Designing a minibinder against a Roseateles RND transporter

The starting design is a helical minibinder of 90 residues that rests mainly its third and fourth helices against the target, an RND transporter from Roseateles (possibly a single domain of it). All structures and outcomes here are unverified predictions from a structural model, not measurements.

Target sequence: MDHAAHAPAASVPAAPAPWTLGELRKIDAAGGKITLKHEEIAHLDMPPMTMGFRLRSPSLLEGRKVGERVRFRVEMQSGGLVVTALELAP

Starting binder sequence: SKYKFLLKILEKFKNLMGRKIKKEEMKKDMKEYKNIIEIAKKIIKEELSEKEAKKFLKETRLILERMEKGDKDAYAAFYVFLKMLLKKLQ

In silico complex, binder last:
Amino acid sequence: MDHAAHAPAASVPAAPAPWTLGELRKIDAAGGKITLKHEEIAHLDMPPMTMGFRLRSPSLLEGRKVGERVRFRVEMQSGGLVVTALELAP
Amino acid sequence: SKYKFLLKILEKFKNLMGRKIKKEEMKKDMKEYKNIIEIAKKIIKEELSEKEAKKFLKETRLILERMEKGDKDAYAAFYVFLKMLLKKLQ
């Protein structure tokens, strides 16, 4: 049976940065930060590591839990690295 | 040279980012970081257009503020900043 319908993935605003893969290691919802063990972030020439990122919006955390494998987009903004999109990895 | 100085500093901050560094350790090195940033600001003013320099100078101020607060993720922000600056100087 051929079905075209499917639920869209998380509703996250598009950003120009490419997707990067990682593992969500810590959530600091009050501080608007997360810790990711991430693979190479090619557009920033950043090697794989574990570090903290600020979130563009607290709504990016809806449905997210520590330990999940995720994909994210990140930009340099206002003196910091800011996650602009965050979804479960495919 | 200016380029060689920035490359040396880039390597320094590549090694610092992602490490577990305590606030006291960051505070001990703040005089050094302020000096590095002052030299970077001179290079920015000398080498970039006024419009581009204004953008880069703002980023240096914001990054330094995070370093002064002991935010260890500011090291990664400065690393990315230096990569962006080096690209502009090429």

Binder helix 3 lies along the target loop containing Ser78 and Gly79. Helix 4 covers a nonpolar patch formed by target Leu44, Met51, Met76 and Leu81, with polar contacts to target Asp45 and Gly52. From helix 1, binder Met17 reaches target Met46, Pro47 and Met49. Each candidate makes one or more swaps in the binder and is compared with the running best, initially the starting design.

1. What does K58E do, reversing the charge of a helix 3 lysine that has no lasting contact with the target? Predicted binding is unchanged, and the starting design stays. Binder Glu58 makes no stable contact either, which probably explains why the charge matters so little here.

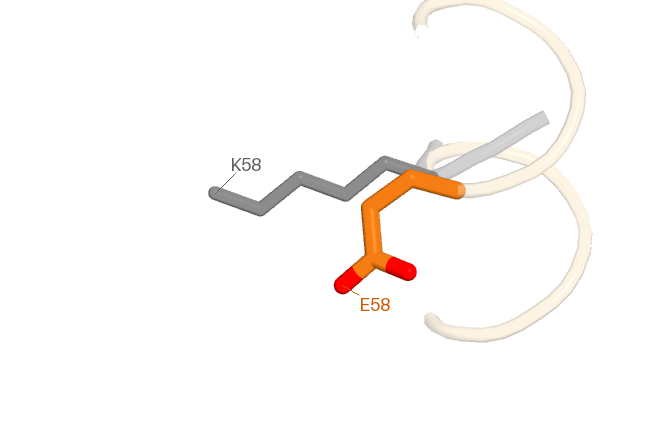
The K58E site, with no target residue near enough to draw; close-ups show the old side chain in gray, the new one in orange and target residues in blue. Only one of the repeated predictions is pictured each time, with dashes for its possible hydrogen bonds; the discussion ignores those that don't recur across predictions.

2. Binder Glu59, on helix 3, rests against target Ser78 and hydrogen-bonds to the backbone of target Gly79. How does E59D fare? It ranks better and becomes the running best. Asp59 keeps the hydrogen bond and now packs against Gly79 instead of Ser78. The shorter side chain may hold the same bond with less flexibility to give up.

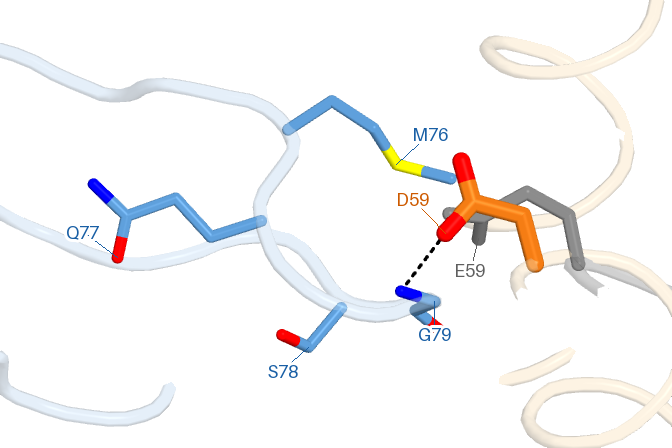
E59D beside target Met76, Gln77, Ser78 and Gly79.

3. What happens with I63Q, at a helix 3 isoleucine that lies against target Gly79? Predicted binding is greatly reduced, and the swap is dropped. Gln63 still touches Gly79 and adds a hydrogen bond to its backbone. Elsewhere, binder Leu62 leaves target Ser78, and the salt bridge to target Asp45 passes from binder Lys83 to Lys14, amid other new polar contacts. These shifts suggest that a compact nonpolar side chain helps seat the helix in a way that extra hydrogen bonds cannot replace.

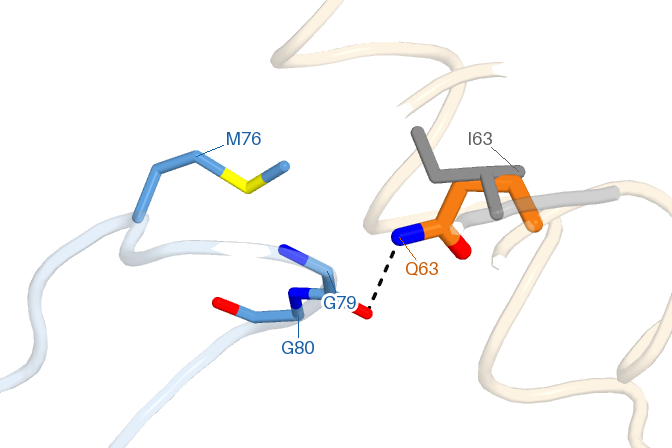
I63Q with target Met76, Gly79 and Gly80.

4. Binder Thr60, on helix 3, makes no regular target contact, while Lys83, on helix 4, packs against target Asp45 and forms a salt bridge with it. Where does T60L+K83R rank? It ranks worse and is set aside. Leu60 stays off the target. Arg83 keeps the salt bridge, touches target Leu44 and hydrogen-bonds to its backbone, and binder Tyr79 gains a hydrogen bond to Asp45. The contacts do not explain the decline, and this candidate alone cannot separate the swaps.

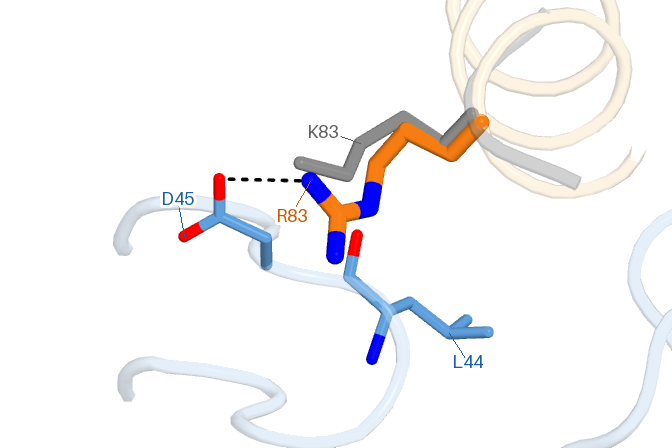
K83R next to target Leu44 and Asp45.

5. What about V80N+K83A, which changes the helix 4 valine nestled among target Leu44, Met76 and Leu81, along with the lysine paired with target Asp45? This candidate ranks far worse and is discarded. The model cannot place the binder with confidence, so there are no new contacts to interpret. A polar amide on a greasy patch and the removal of a charge partner could each be costly.

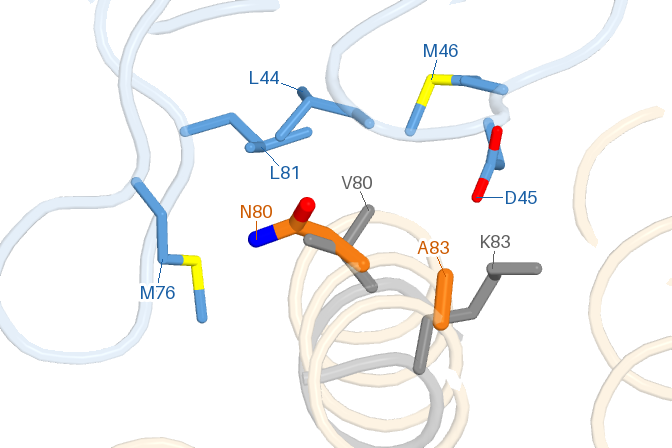
V80N+K83A with target Leu44, Asp45, Met46, Met76 and Leu81.

6. Binder Asp59 touches target Gly79 and bonds to its backbone. Binder Tyr79, on helix 4, lies against target Asp45 and Met46 and hydrogen-bonds to the Asp45 backbone. What follows from D59Y+Y79N? Predicted binding is sharply reduced, so neither swap is kept. Tyr59 only grazes target Met76, Ser78 and Gly79, and Asn79 has no persistent contact, though binder Lys83 picks up a bond to the Asp45 backbone. Tyrosine may be too bulky beside the loop and asparagine too short to reach Asp45, but their shares are unknown.

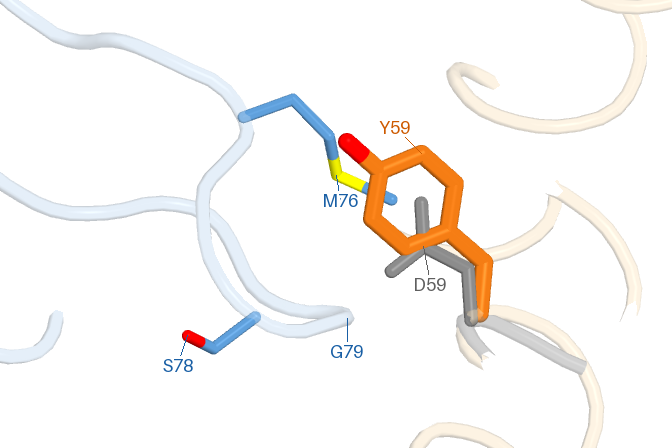
D59Y near target Met76, Ser78 and Gly79.

7. How does D59T compare, putting threonine in place of the aspartate bonded to the backbone of target Gly79? It ranks worse, and Asp59 stays. Thr59 merely brushes target Met76 and Gly79. The likely cost is that it makes no hydrogen bond to the loop in this design.

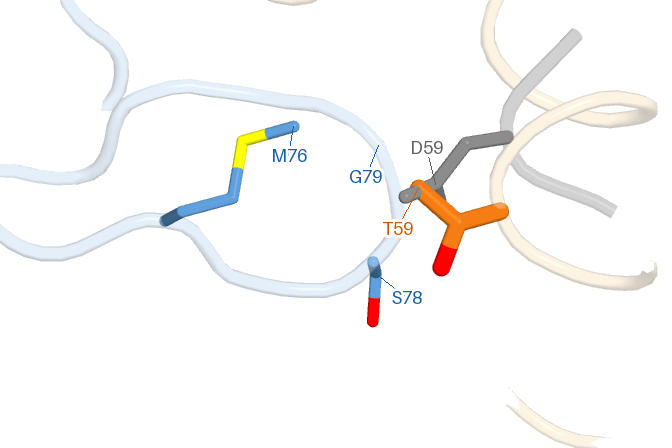
D59T with target Met76, Ser78 and Gly79.

8. Binder Ile63 touches target Gly79, while Asp73, on helix 4, packs against target Met51 and Gly52 and bonds to the Gly52 backbone. What does I63Y+D73G do? Predicted binding is heavily reduced, and the pair is rejected. No reliable docked arrangement emerges. The large ring might crowd the loop, while glycine removes the aspartate side chain and tends to loosen a helix; either or both could be responsible.

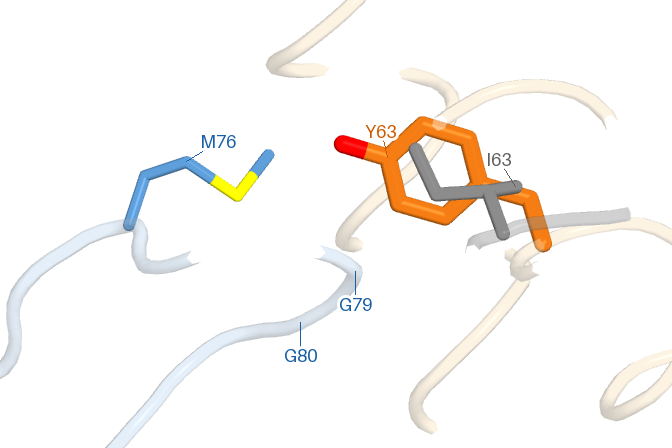
I63Y beside target Met76, Gly79 and Gly80.

9. Binder Tyr79 packs against target Asp45 and Met46 and bonds to the Asp45 backbone, and binder Lys83 pairs with the Asp45 charge. What is the effect of Y79R+K83R? The candidate ranks worse, leaving the running best in place. Both arginines form salt bridges with Asp45, and Arg79 keeps the backbone bond, but the packing supplied by the tyrosine is gone. More positive charge around the same aspartate may be a poor trade for an aromatic surface.

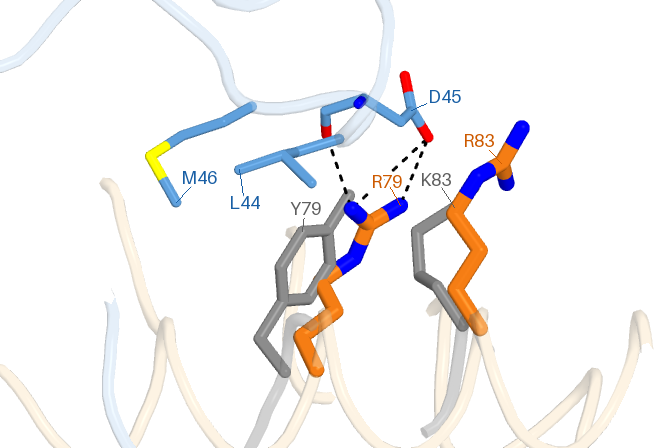
Y79R+K83R with target Leu44, Asp45 and Met46.

10. What comes of L62F+D71E, where the helix 3 leucine rests on target Ser78 and the aspartate sits in a binder loop without a settled target contact? Predicted binding is reduced, and neither swap carries forward. Phe62 still rests on Ser78. Glu71 and binder Asp73 both form salt bridges with target Arg54, while Asp73 loses its bond to the target Gly52 backbone. Drawing Asp73 away from that strand may outweigh the new charge pairs, though the larger ring could also contribute.

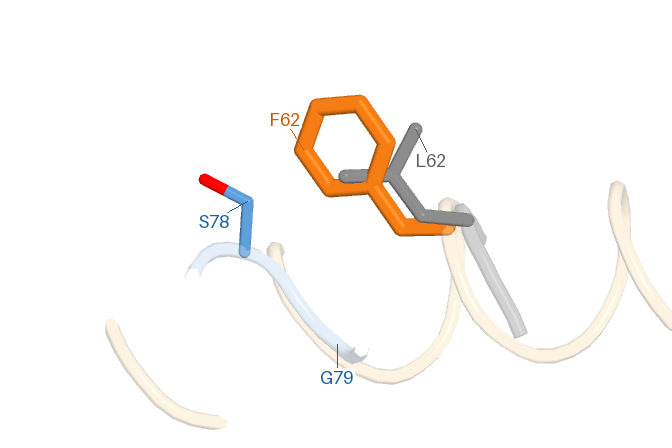
L62F against target Ser78 and Gly79.

11. Binder Arg66, on helix 3, hydrogen-bonds to the backbone of target Gly79, whereas Lys72, on helix 4, has no consistent target partner. How does R66G+K72E rank? It ranks worse and is not kept. Gly66 loses touch with the target, and Glu72 only skims target Thr35 and Gly52. Binder Ile63 now meets target Met76, and binder Asp73 trades its Gly52 bond for links to target Arg54 and the Leu81 backbone. Losing the arginine's hold is a plausible cause, although the swaps are not separated.

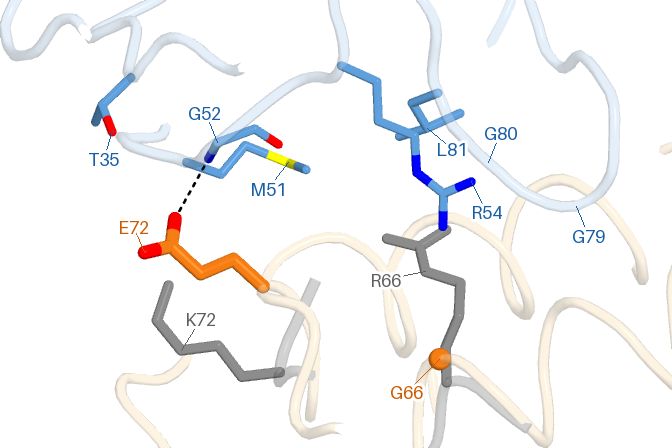
R66G+K72E with nearby target residues including Thr35, Gly52, Arg54 and Gly79.

12. What does K83R do by itself to the position that packs and pairs with target Asp45? Predicted binding is essentially unchanged, so the running best keeps Lys83. Arg83 lacks the salt bridge here, but packs against target Leu44 and Asp45 and bonds to the Leu44 backbone, apparently an even exchange. This points to T60L in candidate 4 and Y79R in candidate 9 as the likelier liabilities, at least alongside Arg83.

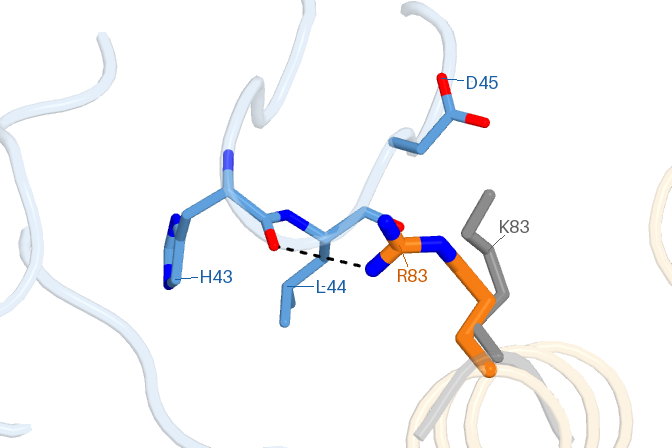
K83R beside target His43, Leu44 and Asp45.

13. Binder Asp59 packs and bonds at target Gly79, and Ala77, on helix 4, lightly touches target Met76, Gly79 and Gly80. What happens with D59T+A77S? Predicted binding is improved, and this becomes the running best. Thr59 packs against target Ser78 and hydrogen-bonds to its backbone, while Ser77 only brushes target Met76, Gly80 and Leu81. Binder Lys58 gains contact with Ser78 and Leu62 with target Gly79, while binder Ile63 and Tyr79 stop packing against Gly79 and target Asp45, respectively. Because D59T alone ranked worse, A77S makes the difference in this setting, perhaps by shifting the fit so that threonine can bond to the loop. A77S is not tested alone.

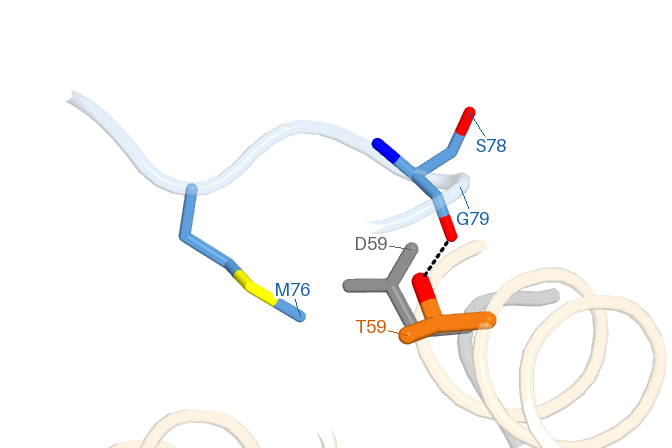
D59T next to target Met76, Ser78 and Gly79.

14. How does A76Y+K83N fare, replacing the helix 4 alanine that lies on target Met51 and the lysine paired with target Asp45? It ranks far worse and is dropped. Tyr76 reaches target Met49 as well as Met51, but Asn83 hardly meets target Leu44 and Asp45. Binder Lys58 and Thr59 let go of target Ser78, while Ile63 returns to target Gly79. The ring may wedge the binder out of position, and the short, neutral asparagine cannot form the salt bridge; the loss could come from either.

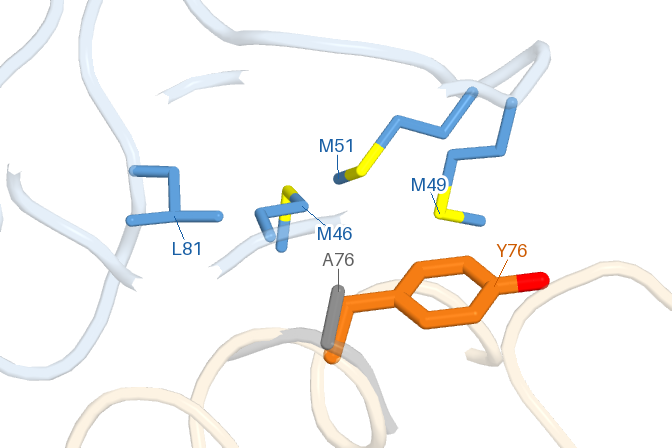
A76Y among target Met46, Met49, Met51 and Leu81.

15. Binder Lys34, on helix 2, is away from the interface, and Phe81, on helix 4, just grazes target Met76. What does K34R+F81L do? With predicted binding unchanged, the running best stands. Arg34 remains off the target, and Leu81 grazes Met76 as before. Both swaps preserve the general chemistry at positions that seem to contribute little contact.

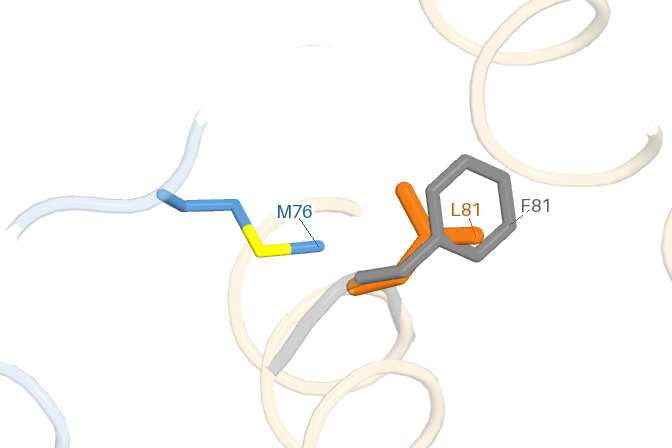
F81L near target Met76.

16. What is the effect of R66Y on its own, at the arginine bonded to the backbone of target Gly79? Predicted binding is reduced, and Arg66 is retained. Tyr66 makes only glancing contact with target Arg54 and Gly79, and the hydrogen bond disappears. As with Gly66 in candidate 11, the result suggests that this position needs a long, flexible donor able to reach the loop backbone.

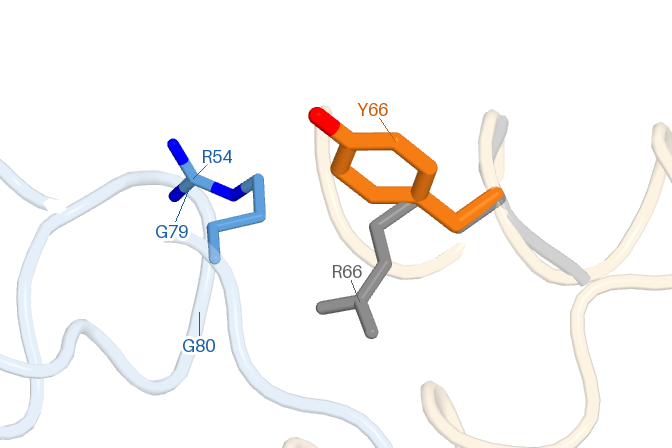
R66Y with target Arg54, Gly79 and Gly80.

17. Binder Leu62 now lies across target Ser78 and Gly79, while Phe78, on helix 4, has no sustained target contact. Where does L62N+F78L rank? It ranks far worse and is not adopted. Asn62 hydrogen-bonds to the side chain and backbone of Ser78, and binder Lys14 pairs with target Asp45, but binder Lys58 and Thr59 lose their hold on Ser78. Polar bonds may substitute poorly for leucine's packing. Binder Leu78 stays off the target, though its smaller size could disturb the binder's own fold.

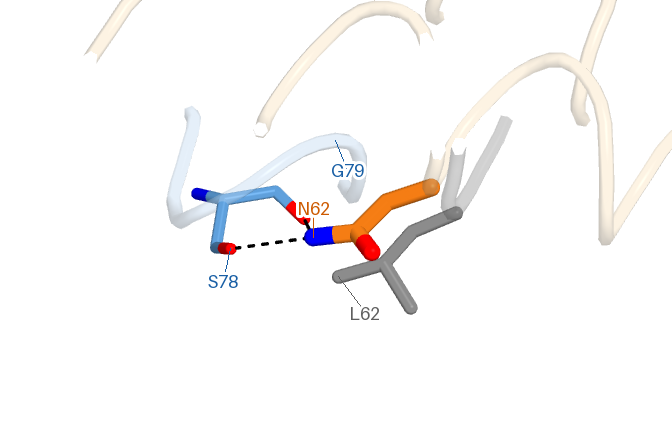
L62N beside target Ser78 and Gly79.

The best design overall is candidate 13. It differs from the start by E59T+A77S, ranks better than the start, and has a confidently predicted interface.

Final binder sequence: SKYKFLLKILEKFKNLMGRKIKKEEMKKDMKEYKNIIEIAKKIIKEELSEKEAKKFLKTTRLILERMEKGDKDAYASFYVFLKMLLKKLQ

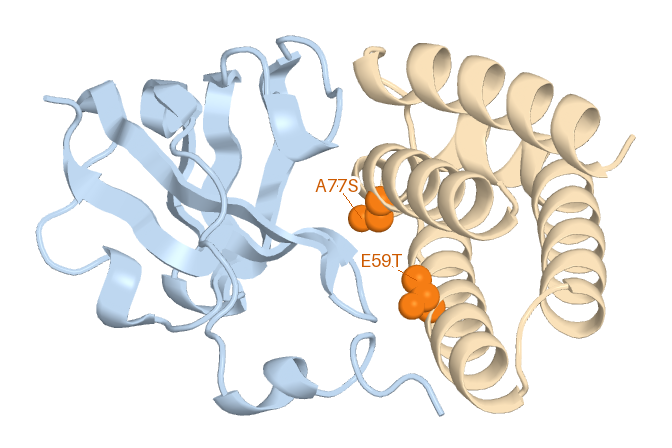
The whole final complex, with the target in pale blue, the binder in pale orange and the side chains that differ from the start as orange spheres.

Against this target, the predictions favor a helix 4 with compact nonpolar residues at its center: binder Val80 on target Leu44, Met76 and Leu81, and Ala76 on target Met51. Binder Met84 on target Met76 and Met17 on target Met46, Pro47 and Met49 extend the packing, though neither is varied. At one edge, binder Tyr79 and a long positive side chain at 83, lysine or arginine, engage target Asp45. At the other, binder Asp73 bonds to the target Gly52 backbone and, in the final design, pairs with target Lys33.

Along the target's Ser78 and Gly79 loop, the predictions favor short hydrogen-bonding side chains at binder position 59 (aspartate, or better, threonine together with Ser77), aliphatic Leu62 and Ile63, and the reach of Arg66. They disfavor glutamine at 63 and tyrosine at 66. Less certainly, since these swaps come in pairs, they disfavor large rings at binder positions 59, 62, 63 and 76, polar residues at 62 and 80, leucine at 60, and giving up Asp73, Tyr79 or the charge at 83. Added hydrogen bonds and salt bridges do not reliably improve predicted binding, especially when they displace existing packing or backbone bonds.